Researcher: The target is an iron transporter from Pseudomonadota, possibly just one domain of it.

Target sequence: MKKQITLTTLGLLISSMANAGEHPIGDPVEKNGMELAAVYLQPVKMEPMLPGMMQPSDIHLEADIHAIKGNKNGFGEGEWIPYLSIDYEIRKQGSDWRTFGSFMPMVASDGPHYARNIKLDGAGKYELRYHIEPPPINGFYRHTDKETGVGKWWQPFDLKWEFTYLGAGKKGGY

Starting minibinder: MTKNEKKYEAMDLLPEVLWEGGDIEEAIEEIAEILGERKAEVLRKALEAYMAGDRRIRFFIFEMVEELLDEE

The predicted pose of the binder on its target:
């Protein structure tokens, strides 16, 4: 009881500061033994710095993907799913503006995730699409024997959301 | 069509090939109408590498296409 109270109090203070900077996009989705969420926050600095990553940006867009209970591919509940290939498409409603790209795996103080700094087209409503491919495309193997094998990987799939970006300098609008 | 309309039309072909099982040859023919044959052939090699699972090309394929579309 004492430990839970202490952790809860400390966690609320930290979560409040972190939540002020993070913006969930829609609701998380459960699919293929995973919970998948889209989130954005302010742009961040990263290493390694590749040429395509040097452009000005408005948000740091994340795909947060963790196993749920009963995952058939060998992951325990809450485990991050490595080696995914995740591409995104963003379209601004009421405009012909759109952009495409791929997420990189990276790690922050709260753990590993998939993300990229992205330049948007000002405040407005946007449509977001993720295209997600399973780990074998990136060279990730699975056991298939009777004693240690895990289930077959799922087929590539898309997820879609909408979000409103309020623009730079407004609360919640990075 | 404007330059931006050509760019977005060409970029829309990428998901059809990369994600939805579309025919690479058909997409390259359409891209060649927009970009010309030389740029389309460069994109063919990138698309083939992407489909073969080249991890490094996957991080850049869309920006590379956009840059080729913006060049004269």
């Amino acid at each position: 009881m004492k430990k839970q109270i202490t952790l809860t109090t400390l966690g609320l203070l930290i979560s409040s500061m972190a939540n002020a900077g993070e913006h969930p996009i829609g609701d998380p989705v459960e699919k293929n033994g995973m919970e998948l969420a889209a989130v954005y926050l302010q742009p961040v600095k990263m290493e390694p710095m590749l040429p395509g990553m040097m452009q000005p940006s408005d948000i740091h867009l994340e795909a947060d993907i963790h196993a749920i209970k009963g995952n058939k591919n060998g992951f325990g509940e809450g485990e991050w799913i490595p080696y995914l290939s995740i591409d995104y498409e963003i379209r601004k409603q009421g405009s012909d503006w759109r952009t495409f790209g791929s997420f990189m795996p990276m790690v922050a103080s709260d753990g590993p995730h998939y993300a990229r700094n992205i330049k948007l087209d000002g405040a407005g409503k946007y449509e977001l699409r993720y295209h997600i491919e399973p780990p074998p495309i990136n060279g990730f193997y699975r056991h298939t024997d009777k004693e240690t094998g895990v289930g077959k990987w799922w087929q590539p799939f898309d997820l879609k959301w909408e979000f409103t970006y309020l623009g730079a300098g407004k609360k919640g609008g990075y | 069509m404007t330059k931006n309309e050509k760019k977005y039309e060409a970029m829309d072909l990428l998901p059809e090939v990369l994600w939805e099982g579309g025919d690479i040859e058909e997409a390259i023919e359409e891209i060649a109408e927009i970009l010309g044959e030389r740029k389309a052939e460069v994109l063919r090699k990138a698309l083939e590498a992407y489909m073969a699972g080249d991890r490094r090309i996957r991080f850049f394929i869309f920006e590379m296409v956009e840059e080729l579309l913006d060049e004269e």

Modeller: All structures and effects on binding here are computed predictions, not measurements.

Researcher: In the first round, is the binder's Asn4 to Gln expected to keep, gain or lose binding?

Modeller: It is predicted to gain a great deal, and becomes the current lead. The contacts don't explain why. Neither side chain holds a stable contact from this spot in the first helix, and binder Glu63 loses touch with target Gly52.

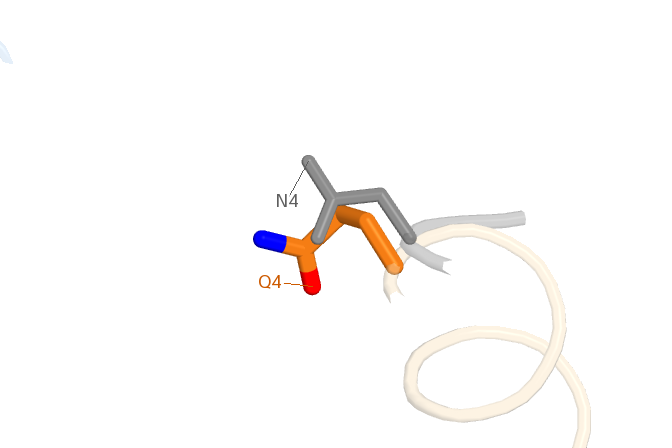
Asn4 to Gln, with the old side chain gray and the new one orange; target residues, blue in close-ups, are too distant to appear. The close-ups each come from a single predicted structure, whose polar contacts are dashed; only those that persist from model to model count as bonds in the text.

Researcher: Should Met11 to Gln with Arg58 to Lys go into affinity maturation?

Modeller: No, predicted binding falls sharply. Gln11 rests against target Phe100, as methionine does. In the fourth helix, Lys58 keeps hydrogen bonds to target Ser85 and Ser102, but trades arginine's contacts with target Glu133 and Ile137 for a salt bridge to Asp87. That trade may hurt here, though the edits aren't separated.

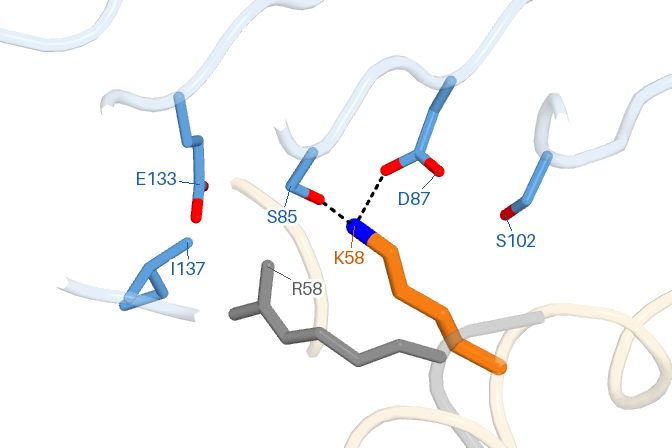
Arg58 to Lys, with target Ser85, Asp87, Ser102, Glu133 and Ile137.

Researcher: Should Met11 to Gln, Glu25 to Asp and Arg55 to Lys be considered a gain-of-binding variant?

Modeller: No, it is modelled to lose binding. Gln11 stays against target Phe100, and position 25, in the second helix, makes no lasting contact either way. Binder Arg55 hydrogen-bonds to the backbone of target Asn138, which lysine only grazes, and binder Arg58 loses its bond to target Ser85. Any of the edits could be responsible.

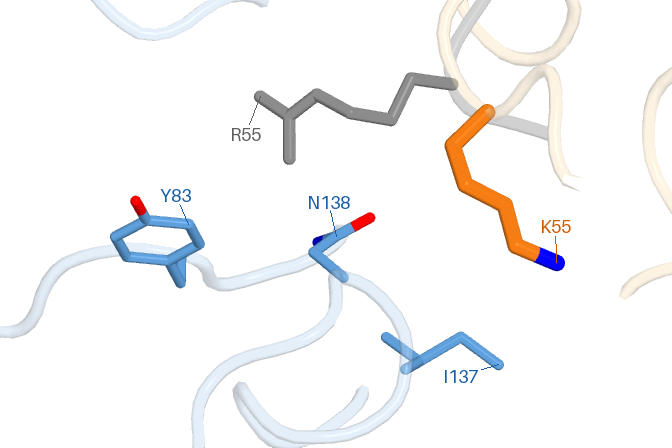
Arg55 to Lys, with target Tyr83, Ile137 and Asn138.

Researcher: So if I introduce Asp12 to Glu and Glu63 to Asp, does binding go down?

Modeller: No, it is predicted to rise greatly, making this the current lead. Both acids keep their salt bridges, position 12 with target Arg91 and Arg98, and position 63 with target Arg116. The longer Glu12 also reaches target Phe100. Elsewhere, binder Glu9 pairs with target Arg98, while binder Glu20 lets go of target Arg129. The new lengths may fit better, but neither edit can take sole credit.

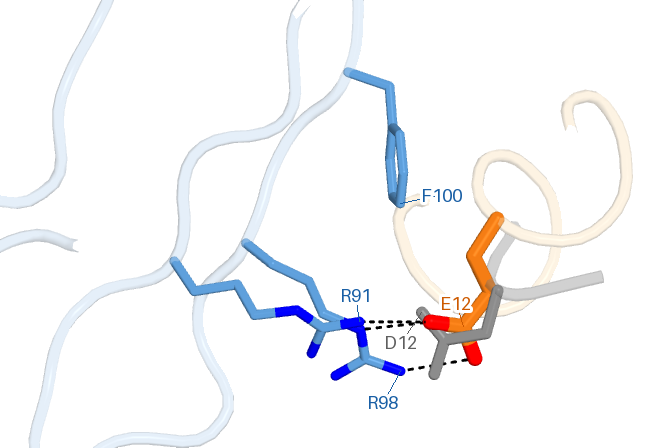
Asp12 to Glu, with target Arg91, Arg98 and Phe100.

Researcher: What is expected of Tyr8 to Asn, Arg55 to Lys and Arg58 to Lys together?

Modeller: A likely loss of binding. Tyr8 lies across target Asp96, Trp97 and Arg98. The smaller Asn8 leaves Trp97 and hydrogen-bonds to the Asp96 backbone, while binder Gln4 settles against that stretch. Lys58 loses target Glu133 but gains Ser85, and position 55 stays marginal. Binder Glu9 and Glu12 lose salt bridges to target Arg98 and Arg91 respectively, which may contribute.

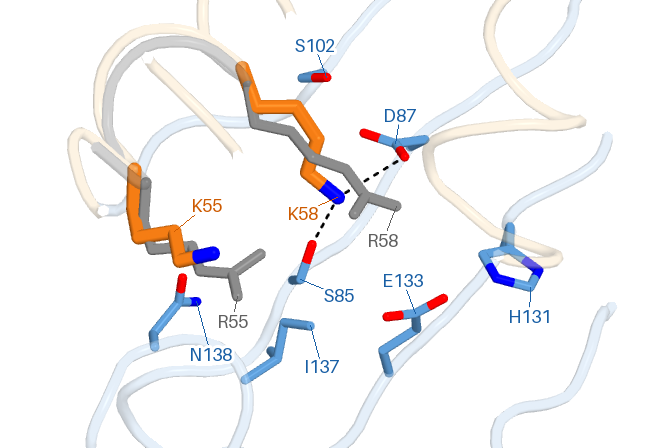
Arg58 to Lys and Arg55 to Lys, with target Ser85, Asp87, Glu133, Ile137 and Asn138.

Researcher: Should Tyr8 to Asn, Met11 to Gln and Arg58 to Lys be taken forward?

Modeller: Yes, they seem to boost binding in the prediction, and give us a new current lead. Asn8, Lys58 and Gln4 behave much as in the previous round, and the same salt bridges go. But Arg55 stays, and Gln11 adds a hydrogen bond to the backbone of target Phe100, which methionine's side chain cannot donate. The amides at binder positions 4, 8 and 11 now line the target backbone from Asp96 to Phe100. Gln11 with Lys58 fared badly earlier, so their value apparently depends on the surrounding residues.

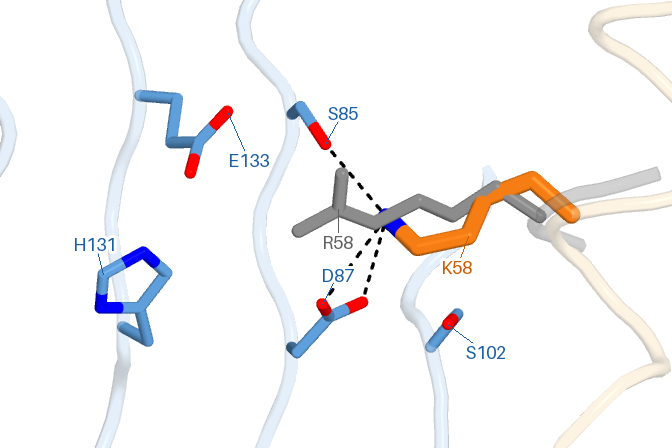
Arg58 to Lys, with target Ser85, Asp87, Ser102, His131 and Glu133.

Researcher: Do Glu9 to Asp, Tyr50 to Phe and Phe62 to Tyr count as a gain?

Modeller: No, they bring a large predicted loss. Positions 9 and 50 give up only faint contacts, with target Arg98 and Ile137. Phe62, in the fourth helix, sits against target Asp87, Phe100 and Gly101. Tyrosine hydrogen-bonds to Asp87 instead, and binder Trp19 loses contact with target Phe100. A hydroxyl may disturb this snug patch, though it isn't tested alone.

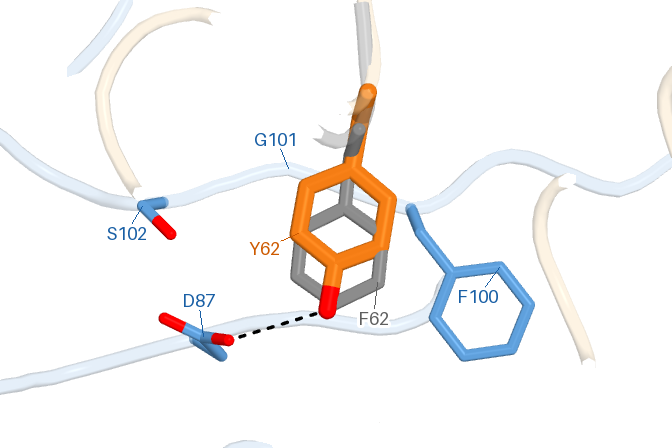
Phe62 to Tyr, with target Asp87, Phe100, Gly101 and Ser102.

Researcher: If I introduce Gln4 to Asn and Lys7 to Asn, does binding drop?

Modeller: Yes, steeply, by the prediction. In the current lead, Gln4 touches target Asp96 and Trp97 and hydrogen-bonds to the Arg98 backbone, while Lys7 bonds to target Thr99. Asparagine may be too short for those jobs, but the variant can't be placed reliably, so its contacts are unknown.

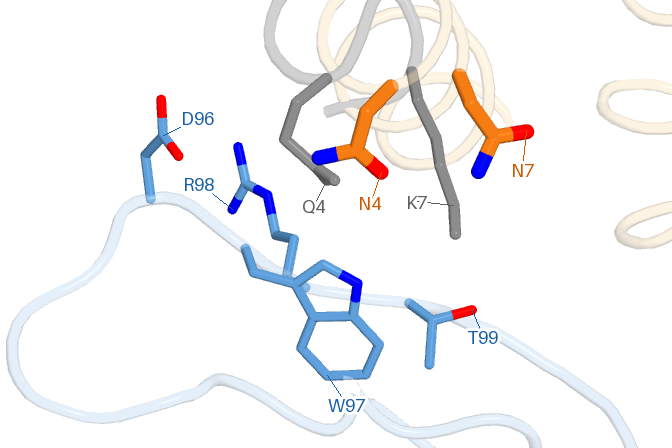
Gln4 to Asn and Lys7 to Asn, with target Asp96, Trp97, Arg98 and Thr99.

Researcher: Would Met51 to Glu, Arg55 to Lys and Glu67 to Met keep, gain or lose binding?

Modeller: They are expected to keep it, and the current lead stands. Position 51, in the third helix, stays clear of the target, and either residue at 67 only skims target Gly52. Lys55 gives up arginine's hydrogen bond to the backbone of target Ile137, so that bond seems dispensable.

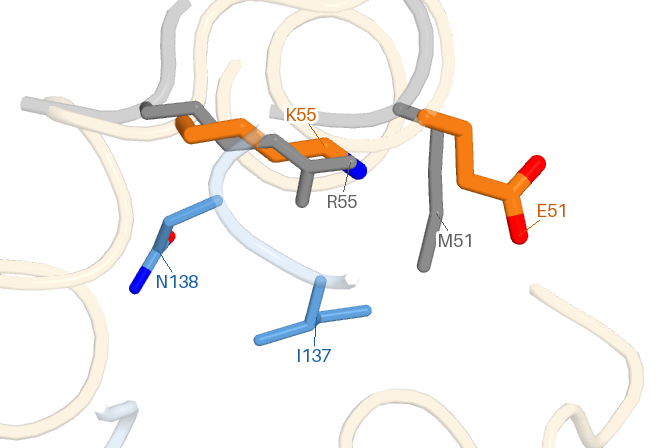
Arg55 to Lys and Met51 to Glu, with target Ile137 and Asn138.

Researcher: Should Phe62 to His go into maturation?

Modeller: No, it badly undermines predicted binding. Histidine still meets target Phe100 and Gly101 but loses Asp87. Binder Lys7, Asn8 and Gln11 also lose hydrogen bonds to the target strand from Arg98 to Phe100. With the tyrosine result, this suggests that a nonpolar ring here helps seat the first helix too.

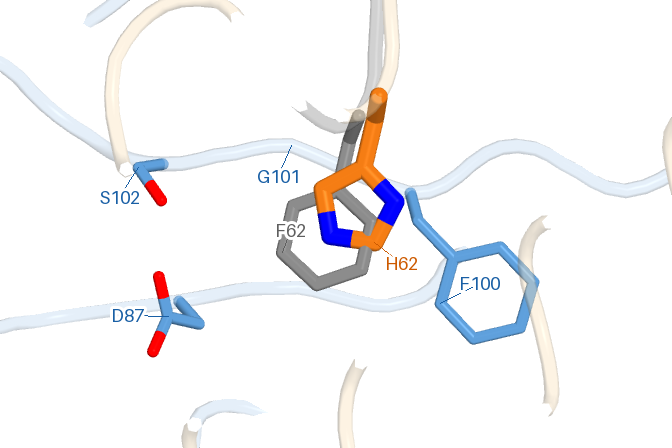
Phe62 to His, with target Asp87, Phe100, Gly101 and Ser102.

Researcher: Is Phe59 to Leu with Asp63 to Asn a gain-of-binding variant?

Modeller: No, the computed loss is large. Phe59 covers target Phe103, Met104 and Pro105. Leucine keeps only Met104, along with the backbone hydrogen bond to target Arg116. Asn63 is close to aspartate in shape but uncharged, so the salt bridge to Arg116 disappears. Either change could be costly.

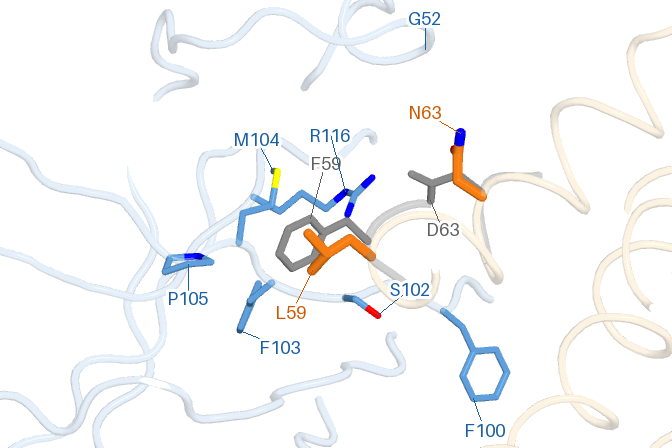
Phe59 to Leu and Asp63 to Asn, with target Phe103, Met104, Pro105 and Arg116.

Researcher: Does binding go down with Pro15 to Ala?

Modeller: No, it is predicted to hold steady, so we keep the current lead. Both residues touch target Phe100 from the first helix, suggesting that a small nonpolar side chain is enough.

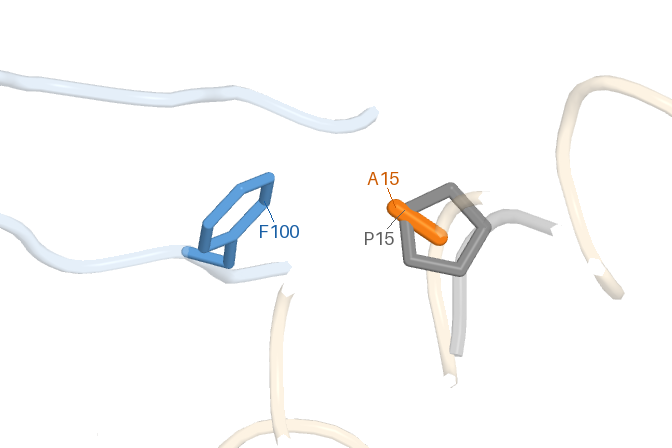
Pro15 to Ala, with target Phe100.

Researcher: What should I expect from Gln11 to Ile, Phe59 to Arg and Asp63 to Phe?

Modeller: Binding is likely to fall heavily. No dependable complex emerges, so I can only reason from chemistry. Isoleucine can't make Gln11's side-chain bond to the target Phe100 backbone. Phe63 removes the charge partner of target Arg116, and Arg59 could bring a repelling positive charge near it.

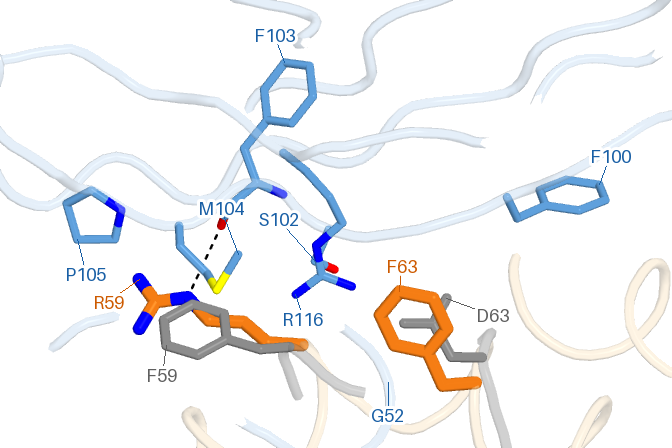
Phe59 to Arg and Asp63 to Phe, with target Phe103, Met104, Pro105 and Arg116.

Researcher: Is Glu5 to Gln worth carrying forward?

Modeller: It's optional, as predicted binding seems unaffected, and the current lead stays. Glu5, in the first helix, sits near the similarly charged target Asp96, which neutral glutamine just brushes. Any repulsion there appears to cost little.

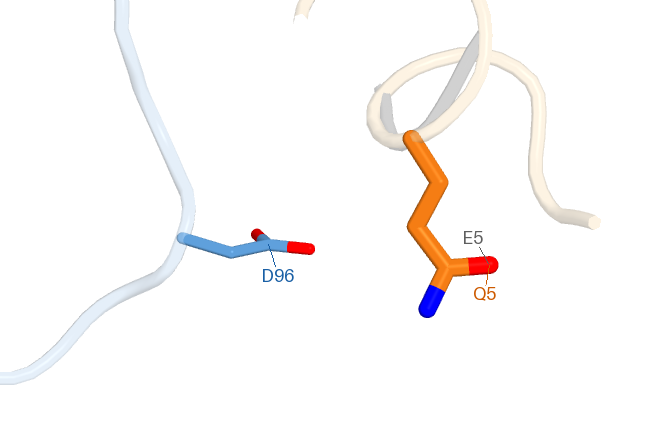
Glu5 to Gln, with target Asp96.

Researcher: Would Pro15 to Ala, Arg55 to Lys and Phe59 to Leu be a gain?

Modeller: No, they are modelled as neutral and aren't adopted. Ala15 still touches target Phe100, and Lys55 again drops the bond to target Ile137. Leu59 keeps its backbone bond to target Arg116 but loses contact with Phe103, Met104 and Pro105. Since that is tolerated, Asp63 to Asn is the likelier cause of the earlier loss alongside Leu59.

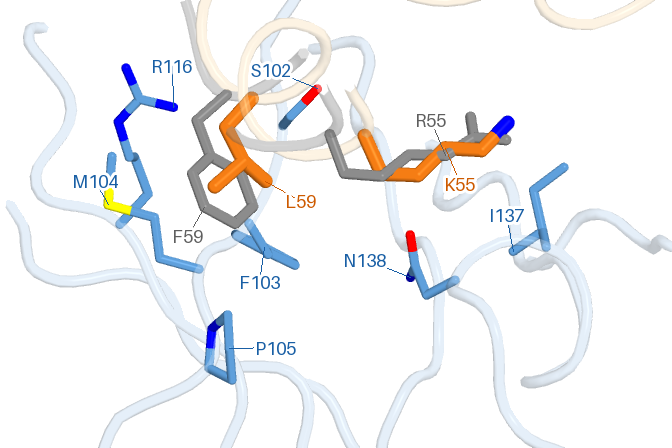
Phe59 to Leu and Arg55 to Lys, with target Phe103, Met104, Pro105, Arg116, Ile137 and Asn138.

Researcher: Which design comes out best overall?

Modeller: The one from round six, with a confidently modelled interface and far better predicted binding than the start. It carries Asn4 to Gln, Tyr8 to Asn, Met11 to Gln, Asp12 to Glu, Arg58 to Lys and Glu63 to Asp.

Final sequence: MTKQEKKNEAQELLPEVLWEGGDIEEAIEEIAEILGERKAEVLRKALEAYMAGDRRIKFFIFDMVEELLDEE

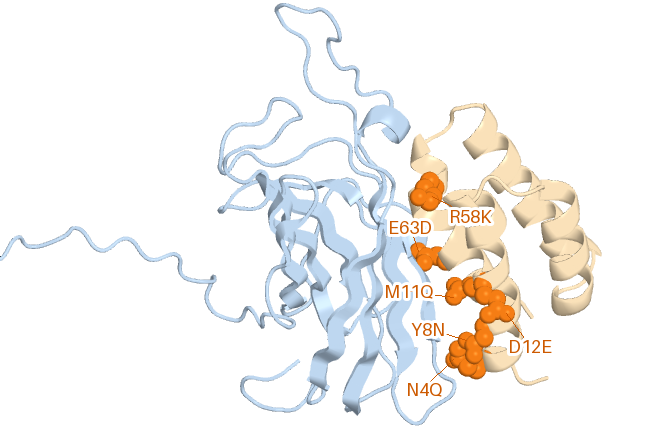
The final complex, with the target pale blue, the binder pale orange and side chains that differ from the start as orange spheres.

Researcher: What does this target want from a binder?

Modeller: The predictions favor hydrogen-bonding side chains along target Asp96 to Phe100, supplied by binder Gln4, Lys7, Asn8 and Gln11. They favor acids at binder positions 12 and 63, facing target Arg98 and Arg116, and a positive residue at 58 beside target Asp87, with lysine's merit depending on context.

The clearest preference is for phenylalanine at binder position 62, against target Phe100 and Gly101. Binder Trp19 and Phe60 also make broad contact, though neither is varied. Positions 5, 15 and 55 tolerate the modest changes tried, and 59 can take leucine.

The predictions argue against a more polar ring at 62, shortening 4 and 7 together, and probably removing the negative charge at 63.